User: What is the target, and where does the binder sit on it? These are the starting sequences.

Target: MKTIDIDIEVHKRIEADRTAFEETENEILRRLLGLPKFDCHQAIKGNFDESGGRAAWSSGGVSLSHGSQLEMHYGGRKIEAKIDDGAILYNGERYKAPSPAAIKAVVDCGGPPAARNGWNDWSVLLPNGTKRSISSMR

Starting binder: SNEDNAARQIEKVLRIAGIDLDFDEIKEMMKVLKKYYPTLQELVIVILRGFGKKFEYKEKDGKFYAYVDVNGRIEEIVVVLN

Backbone model:
């Protein structure tokens, strides 16, 4: 990202085209220059998904958007969960981490209440239709 | 807190046993497991078993001793039961 020094007249012209307080000067300039809307990467620090008002779940460098679908398998059965406003939602309960959700899922399927690494158990269904374990996304 | 102290002991147990889980994951896992295994010694046992570790244990003078086979070497882990 480069910075430039601008005078008051340039600044006034940029601000005259502003449509929202949250809009960056770069976004305004791209519109004025006829460039495609800039899709900013995850450059905004510390924020969950602010576009829909629902938070992503974030841990260990992984971020999963609200509504992301998760699955794991135990005993030949598929078990489903989802990201709900910053948490892993499994069977009506919210979890901050994958391991407790995986333990509960196994118990619900008749397995023992044993420790397990839920980062290896849960997979996310990606928009391209593939599934990846959440541990592989670190 | 007392819960953080227990989680730090579990983190130490897992690290010596060759299992690397972060502290926050351990804390959240313990919240679920404590419903089934209410004592710290029970938690240590079930966690070592769940990760497939071979070990012996004893309790003496308010301490729990686990002797864990880590790649052919026996490692002693001491957990304070309070």
């Amino acid at each position: 990202m480069k910075t430039i020094d601008i005078d008051i007249e340039v600044h006034k012209r940029i601000e005259a085209d502003r449509t929202a307080f949250e809009e960056t000067e770069n976004e305004i300039l791209r519109r004025l220059l006829g460039l495609p809307k800039f899709d900013c990467h995850q450059a905004i620090k510390g924020n969950f998904d602010e576009s829909g008002g629902r938070a992503a779940w974030s841990s260990g460098g992984v971020s999963l958007s609200h509504g992301s679908q998760l699955e794991m398998h135990y005993g030949g059965r598929k078990i489903e969960a989802k990201i709900d406003d910053g948490a892993i939602l499994y069977n009506g309960e919210r979890y901050k981490a994958p391991s407790p959700a995986a333990i509960k899922a196994v118990v619900d399927c008749g397995g023992p209440p044993a420790a397990r690494n839920g980062w290896n158990d849960w997979s996310v269904l990606l928009p391209n239709g593939t599934k990846r374990s959440i541990s592989s996304m670190r | 807190s007392n819960e953080d102290n227990a989680a730090r002991q579990i983190e130490k147990v897992l690290r010596i046993a060759g299992i690397d889980l972060d502290f926050d994951e351990i804390k959240e896992m313990m919240k679920v497991l404590k419903k089934y295994y209410p004592t710290l010694q029970e938690l240590v046992i079930v966690i070592l078993r769940g990760f497939g570790k071979k070990f012996e244990y004893k309790e003496k003078d308010g301490k729990f001793y686990a002797y864990v086979d880590v790649n052919g070497r026996i490692e002693e882990i001491v957990v304070v039961l309070n």

Model: The target is a protein from Aurantimonas coralicida containing an N-terminal domain of SeqA, the negative modulator of replication initiation. The site combines a helical surface, including Ser99, Pro100, Ile103 and Trp119, with a loop around Pro113 and Ala115. The 82-residue minibinder lays its second helix across this surface and its third beside the loop. All structures and binding effects here are computed predictions rather than measurements.

User: The first mutation is glutamate 25 to methionine. In the binder's second helix, Glu25 hydrogen bonds to the target's Ser99 and Trp119. How should this candidate rank against the reference, our best design so far?

Model: Far below it, by prediction. The candidate finds no reliable placement on the target, probably because methionine cannot replace the carboxylate's hydrogen bonds. The starting design remains the reference.

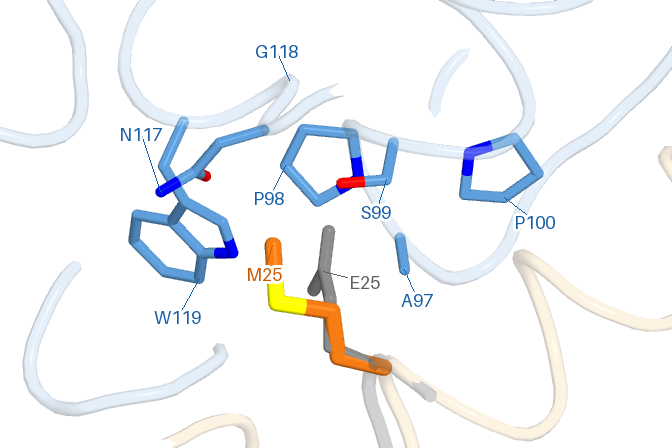
Glutamate 25 to methionine near target Ser99 and Trp119, with the old side chain gray, the new one orange and target residues blue. Dashes in these pictures mark polar contacts in a single prediction; the discussion ignores those that don't recur across predictions.

User: Ile47, in the binder's third helix, rests against the target's Ala115. Assess whether isoleucine 47 to arginine damages binding.

Model: It does; predicted binding suffers badly. Arginine still meets Ala115, while binder Glu28 loses contact with target Ala97. A long, charged side chain likely suits alanine's small nonpolar surface poorly, so isoleucine stays.

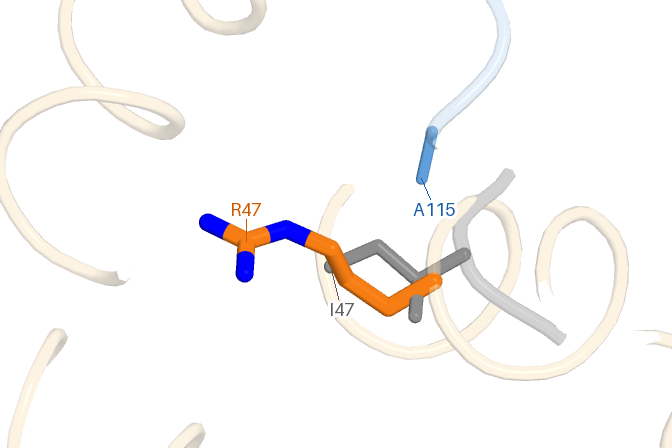
Isoleucine 47 to arginine beside target Ala115.

User: Leu21, in a binder loop, only grazes the target's Asn117. Would leucine 21 to phenylalanine make binding weaker or stronger?

Model: Stronger, the prediction says. The ring settles against Asn117, suggesting that a larger, flatter side chain bridges a gap that leucine leaves. Binder Glu28 and Phe51 lose their respective contacts with target Ala97 and Arg116, but this candidate becomes the reference.

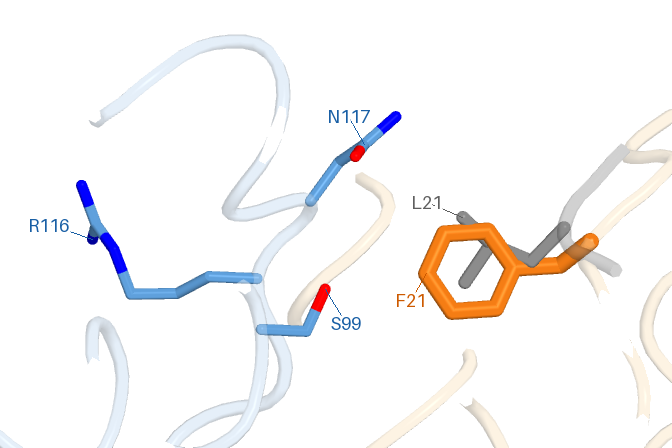
Leucine 21 to phenylalanine near target Ser99, Arg116 and Asn117.

User: Glu28, in the binder's second helix, lies against the target's Lys96 and Pro100. Where should glutamate 28 to arginine rank?

Model: Below the reference in predicted binding. Arginine keeps both contacts, and binder Met29 and Leu33 gain some, but it puts a positive charge near Lys96. Repulsion may contribute to the loss, and the mutation is dropped.

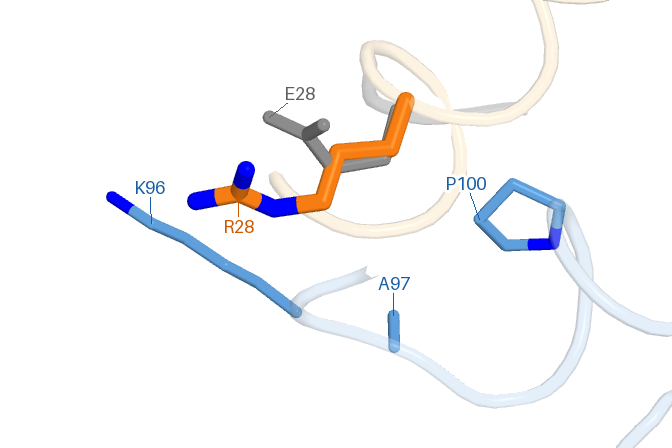
Glutamate 28 to arginine near target Lys96, Ala97 and Pro100.

User: Val46, in the binder's third helix, brushes the target's Pro113, Ala114 and Ala115. Does valine 46 to aspartate damage binding?

Model: It doesn't; modelled binding is about the same. Aspartate just skims Ala115, and contacts shift elsewhere: binder Leu33 gains packing with target Pro113, for example, while binder Tyr37 loses it. Gains and losses may cancel, and the reference keeps valine.

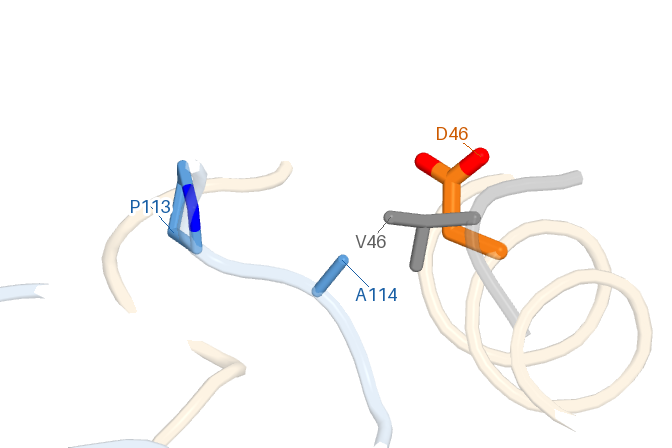
Valine 46 to aspartate beside target Pro113 and Ala114.

User: Would glutamate 28 to tyrosine, again replacing the side chain against target Lys96 and Pro100, bind more weakly or more strongly?

Model: More weakly, as predicted. Tyrosine retains both neighbours and adds target Ala97, so extra contact alone is not enough. Losing the negative charge near the lysine could be part of the cost. Glutamate stays.

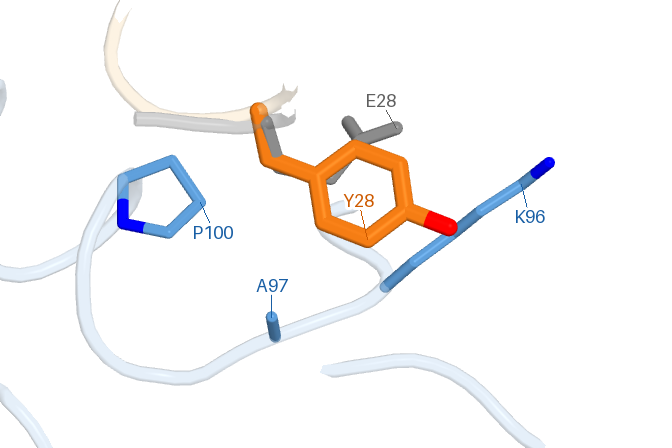
Glutamate 28 to tyrosine near target Lys96, Ala97 and Pro100, with the old binder laid onto the new pose.

User: Binder Glu25 now touches target Ala97 while hydrogen bonding to Ser99 and Trp119. How should glutamate 25 to arginine rank?

Model: Far below the reference, with no convincing bound arrangement predicted. Glutamate can accept hydrogen bonds from the serine's backbone and hydroxyl and from the tryptophan's ring NH. Arginine's side chain is itself a donor and presumably cannot serve these partners, so it is rejected.

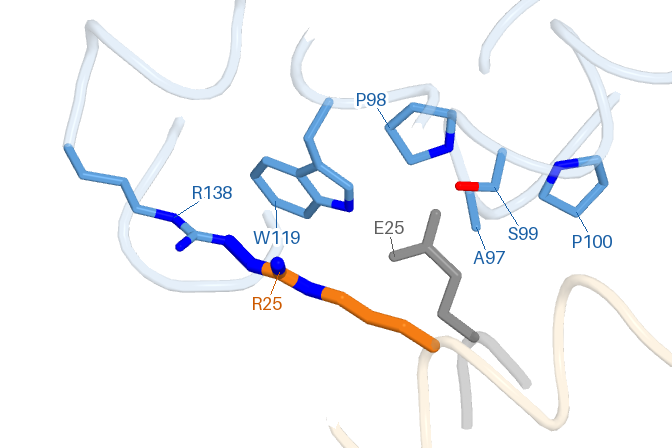
Glutamate 25 to arginine near target Ala97, Ser99 and Trp119.

User: Glu59, in the binder's first strand, has no consistent contact with the target. Assess whether glutamate 59 to valine damages binding.

Model: It doesn't; predicted binding improves, and this becomes the reference. Valine makes no lasting contact either. Binder Met29 gains target Ser99 and binder Ile47 loses target Ala115, which does not clearly explain the result. Valine's preference for strands might help the binder's own fold.

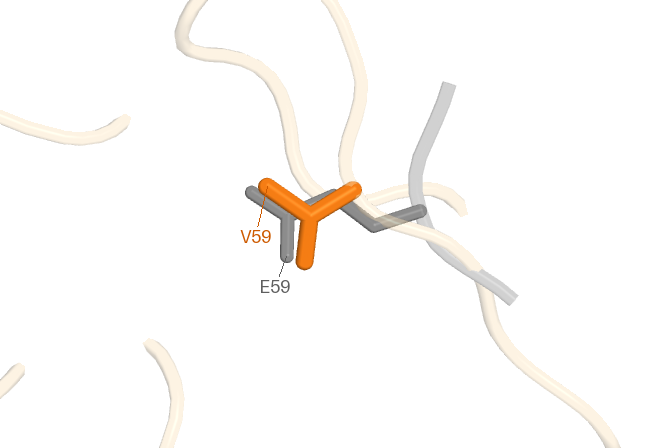
Glutamate 59 to valine, with no target residue close enough to draw.

User: In this reference, binder Val46 still grazes target Pro113, Ala114 and Ala115. Would valine 46 to aspartate now weaken binding or strengthen it?

Model: Weaken it greatly, according to the prediction, so valine stays. Aspartate holds no steady contact, while binder Phe51 picks up target Ala115. An unpartnered charge may be costly, but the contacts do not explain why a previously neutral mutation now fares so poorly.

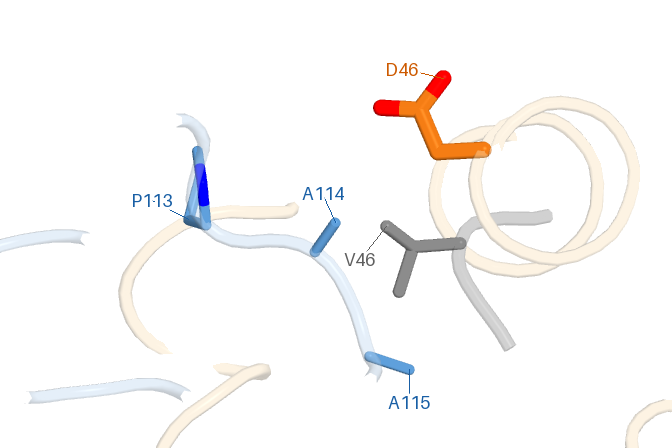
Valine 46 to aspartate beside target Pro113, Ala114 and Ala115.

User: Binder Glu28 currently leans only on target Lys96. Where should glutamate 28 to aspartate rank?

Model: Below the reference in computed binding, even though aspartate forms a salt bridge with Lys96. The charge is conserved and the side chain is one carbon shorter, which suggests that reach matters as well. The reference is unchanged.

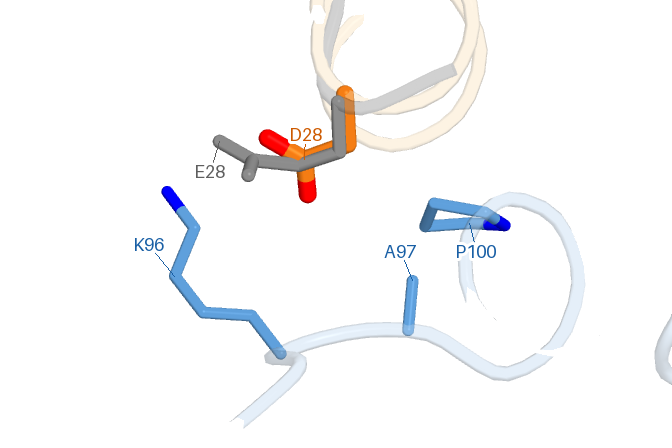
Glutamate 28 to aspartate near target Lys96, Ala97 and Pro100.

User: One candidate combines glutamate 28 to aspartate, leucine 33 to methionine, tyrosine 37 to leucine and valine 46 to isoleucine. On the target, the glutamate meets Lys96, the leucine meets Ile103, Ala114 and Ala115, the tyrosine hydrogen bonds to Pro113, and the valine skims that loop. Does the combination damage binding?

Model: It does; predicted binding suffers severely, and no dependable complex emerges. The aspartate is already unfavorable alone, and disturbed packing may add to that, but the effects cannot be separated. None is kept.

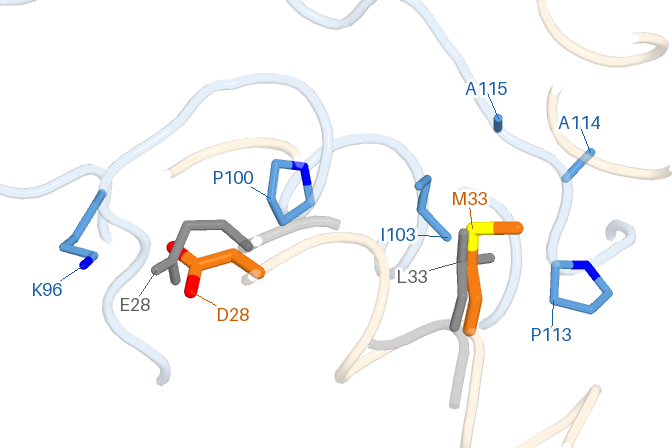
Leucine 33 to methionine and glutamate 28 to aspartate near target Lys96, Ile103 and Ala115.

User: Phe51, in the binder's third helix, has no persistent target contact in the reference. Would phenylalanine 51 to methionine make binding weaker or stronger?

Model: Much weaker, by prediction. Methionine reaches target Asn117 and binder Ile47 regains target Ala115, while binder Met29 loses target Ser99. These shifts do not account for so large a fall. Phenylalanine stays.

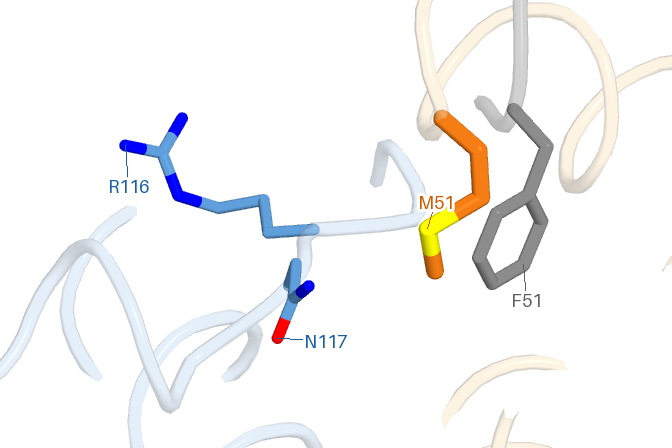
Phenylalanine 51 to methionine beside target Arg116 and Asn117.

User: Consider glutamate 25 to arginine, glutamate 28 to asparagine, tyrosine 36 to tryptophan and glycine 50 to leucine together. On the target, the first glutamate bonds to Ser99 and Trp119, the second meets Lys96, the tyrosine touches Val107 and Pro113, and the glycine grazes Ala115. How should this rank?

Model: Far below the reference, with no trustworthy placement predicted. Arginine at position 25 does this alone and could be explanation enough, so little can be learned about the others. All are dropped.

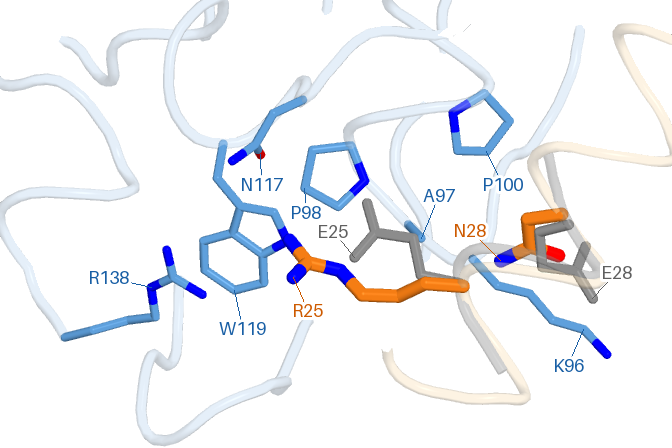
Glutamate 25 to arginine and glutamate 28 to asparagine near target Lys96, Pro100 and Trp119, with the candidate laid onto the earlier design's pose.

User: Tyr37, in a binder loop, rests on target Pro113 and hydrogen bonds to its backbone. Assess whether tyrosine 37 to phenylalanine damages binding.

Model: It doesn't; binding is expected to stay about level. The hydrogen bond goes with the hydroxyl, but the ring remains against the proline, suggesting that packing is the more useful contribution. The reference keeps tyrosine.

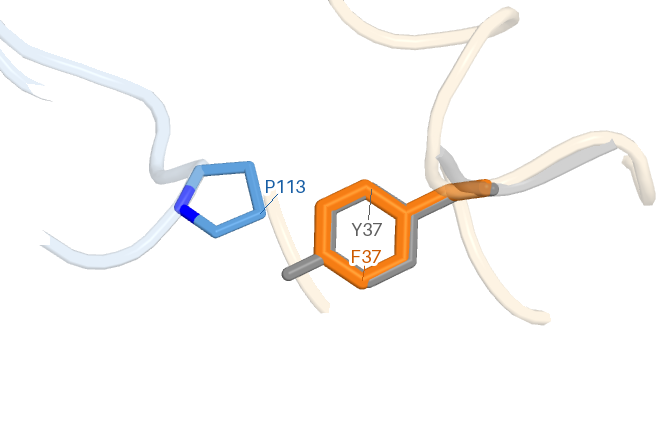
Tyrosine 37 to phenylalanine beside target Pro113.

User: Would glutamate 28 to alanine, shortening the side chain that meets target Lys96, weaken binding or strengthen it?

Model: Weaken it, the prediction says. Alanine only brushes target Ala97 and Pro100, and binder Glu25 loses its hydrogen bonds to target Ser99. A new salt bridge between binder Asp20 and target Arg138 apparently fails to compensate. Glu28 may help seat its helix, and it stays.

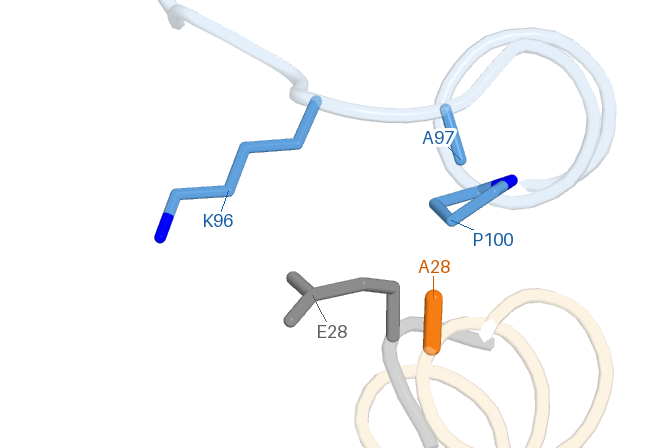
Glutamate 28 to alanine near target Lys96, Ala97 and Pro100.

User: Another candidate has lysine 34 to valine in the second helix, valine 46 to aspartate and phenylalanine 51 to methionine in the third, and lysine 53 to leucine in a loop. Val46 grazes target Pro113 through Ala115, and the others have no regular contact. Where should it rank?

Model: Above the reference in predicted binding, so all four mutations carry forward. Asp46 lies against target Ala114 and hydrogen bonds to the Ala115 backbone, while Met51 meets target Asn117. Binder Asp20 gains a salt bridge and a backbone hydrogen bond with target Arg138. Val34 and Leu53 make no steady contact.

The aspartate and the methionine each fare far worse alone on the same reference, so the mutations seem to depend on one another. Together they may position the third helix so that the carboxylate reaches the target's backbone, but none can take the credit individually.

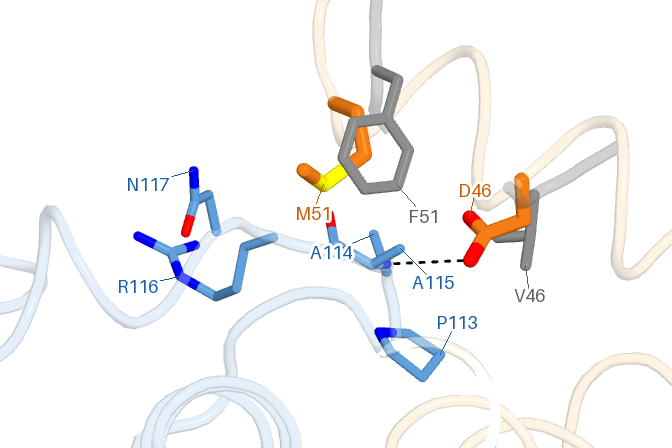
Valine 46 to aspartate and phenylalanine 51 to methionine near target Ala114, Ala115 and Asn117.

User: Now take phenylalanine 21 to methionine, glutamate 25 to lysine, glutamate 28 to serine and isoleucine 47 to alanine. On the target, the phenylalanine touches Ser99, Asn117 and Trp119, the first glutamate bonds to Ser99 and Trp119, the second meets Lys96 and Pro100, and the isoleucine meets Ala115. Does this damage binding?

Model: It does; computed binding falls sharply, and the binder's position becomes uncertain. Reversing the charge at position 25 is a likely contributor, although this candidate does not isolate it. The reference stands.

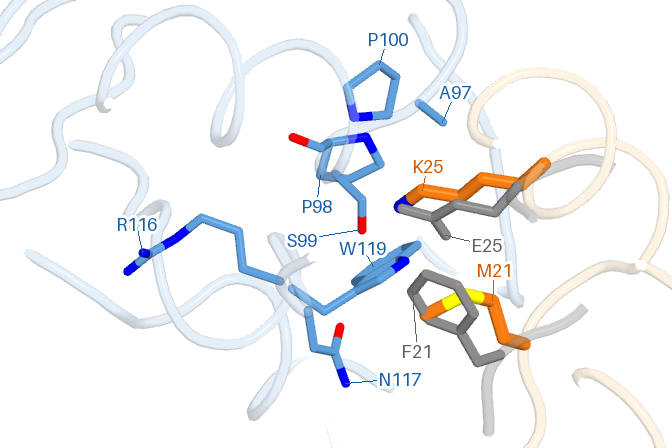
Phenylalanine 21 to methionine and glutamate 25 to lysine near target Ser99, Asn117 and Trp119, with the candidate laid onto the earlier design's pose.

User: With binder Glu28 against target Lys96 and Pro100, would glutamate 28 to asparagine alone make binding weaker or stronger?

Model: Far weaker, as modelled. Asparagine only skims target Lys96, Ala97 and Pro100, and binder Tyr37 loses its packing against target Pro113. Being shorter and neutral, it probably lacks both the reach and the charge that suit this spot. Glutamate stays.

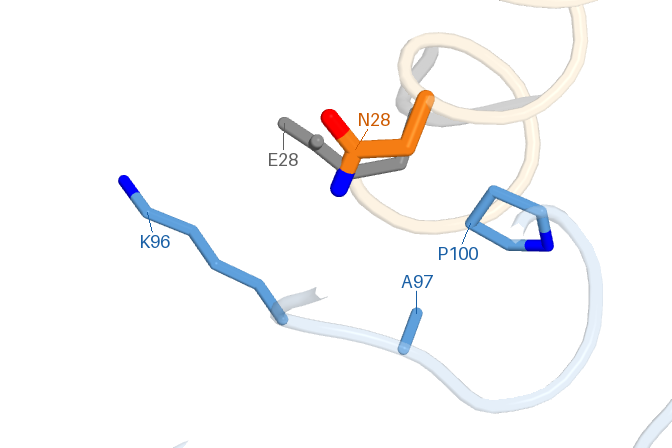
Glutamate 28 to asparagine near target Lys96, Ala97 and Pro100.

User: Consider aspartate 20 to leucine, valine 32 to phenylalanine, aspartate 46 to leucine and methionine 51 to tyrosine. On the target, the first aspartate pairs with Arg138, the valine meets Pro100 and Ile103, the second aspartate bonds to Ala115, and the methionine touches Asn117. How should this rank?

Model: Far below the reference, with no credible bound arrangement predicted. Removing polar interactions while adding bulky rings could spoil both bonding and fit, though the individual effects are unknown. None is kept.

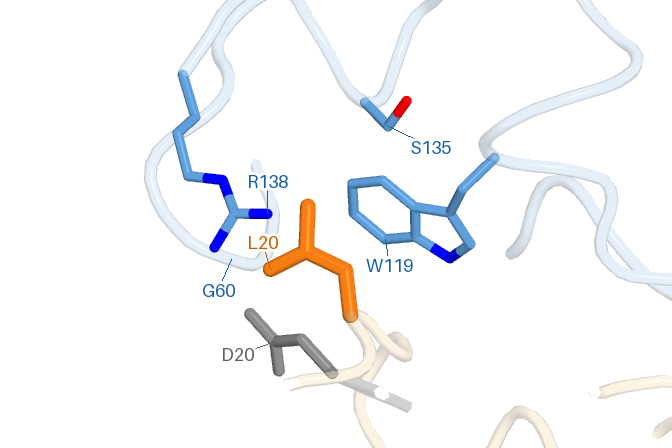
Aspartate 20 to leucine near target Trp119, Ser135 and Arg138.

User: Which design is best overall?

Model: It carries leucine 21 to phenylalanine, lysine 34 to valine, valine 46 to aspartate, phenylalanine 51 to methionine, lysine 53 to leucine and glutamate 59 to valine. It is predicted to bind far better than the starting design, with a confidently modelled interface.

Final binder: SNEDNAARQIEKVLRIAGIDFDFDEIKEMMKVLVKYYPTLQELVIDILRGMGLKFEYKVKDGKFYAYVDVNGRIEEIVVVLN

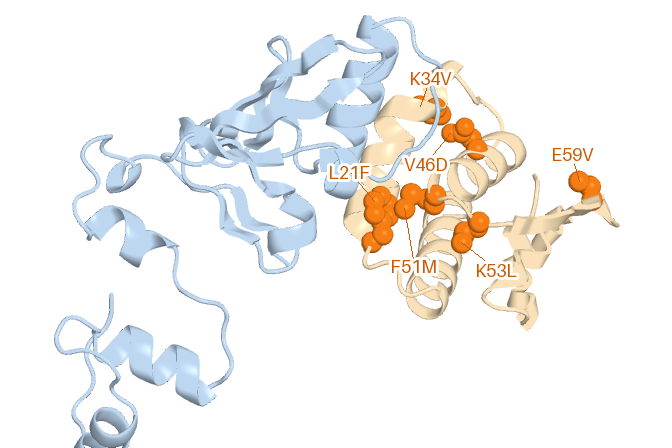
The whole final complex, with the target pale blue, the binder pale orange and side chains that differ from the start as orange spheres.

User: What does this target want from a binder?

Model: The predictions favor glutamate at binder position 25, accepting hydrogen bonds from target Ser99 and Trp119, and glutamate at 28, beside target Lys96 and Pro100. They prefer phenylalanine to leucine at 21, against target Asn117, and accept either tyrosine or phenylalanine at 37, against target Pro113.

In the favored design, the binder's Met29, Val32, Leu33, Tyr36 and Ile47 cover the nonpolar surface around target Pro100, Ile103, Pro113 and Ala115, though most are not tested individually. Binder Asp20 pairs with target Arg138. Binder Asp46 and Met51 are favored only as a set with Val34 and Leu53, while Val59 helps without a direct contact.

The predictions argue against arginine at 47, against introducing Asp46 or Met51 alone, and against every replacement tried for the two glutamates, even an aspartate at 28 that gains a salt bridge.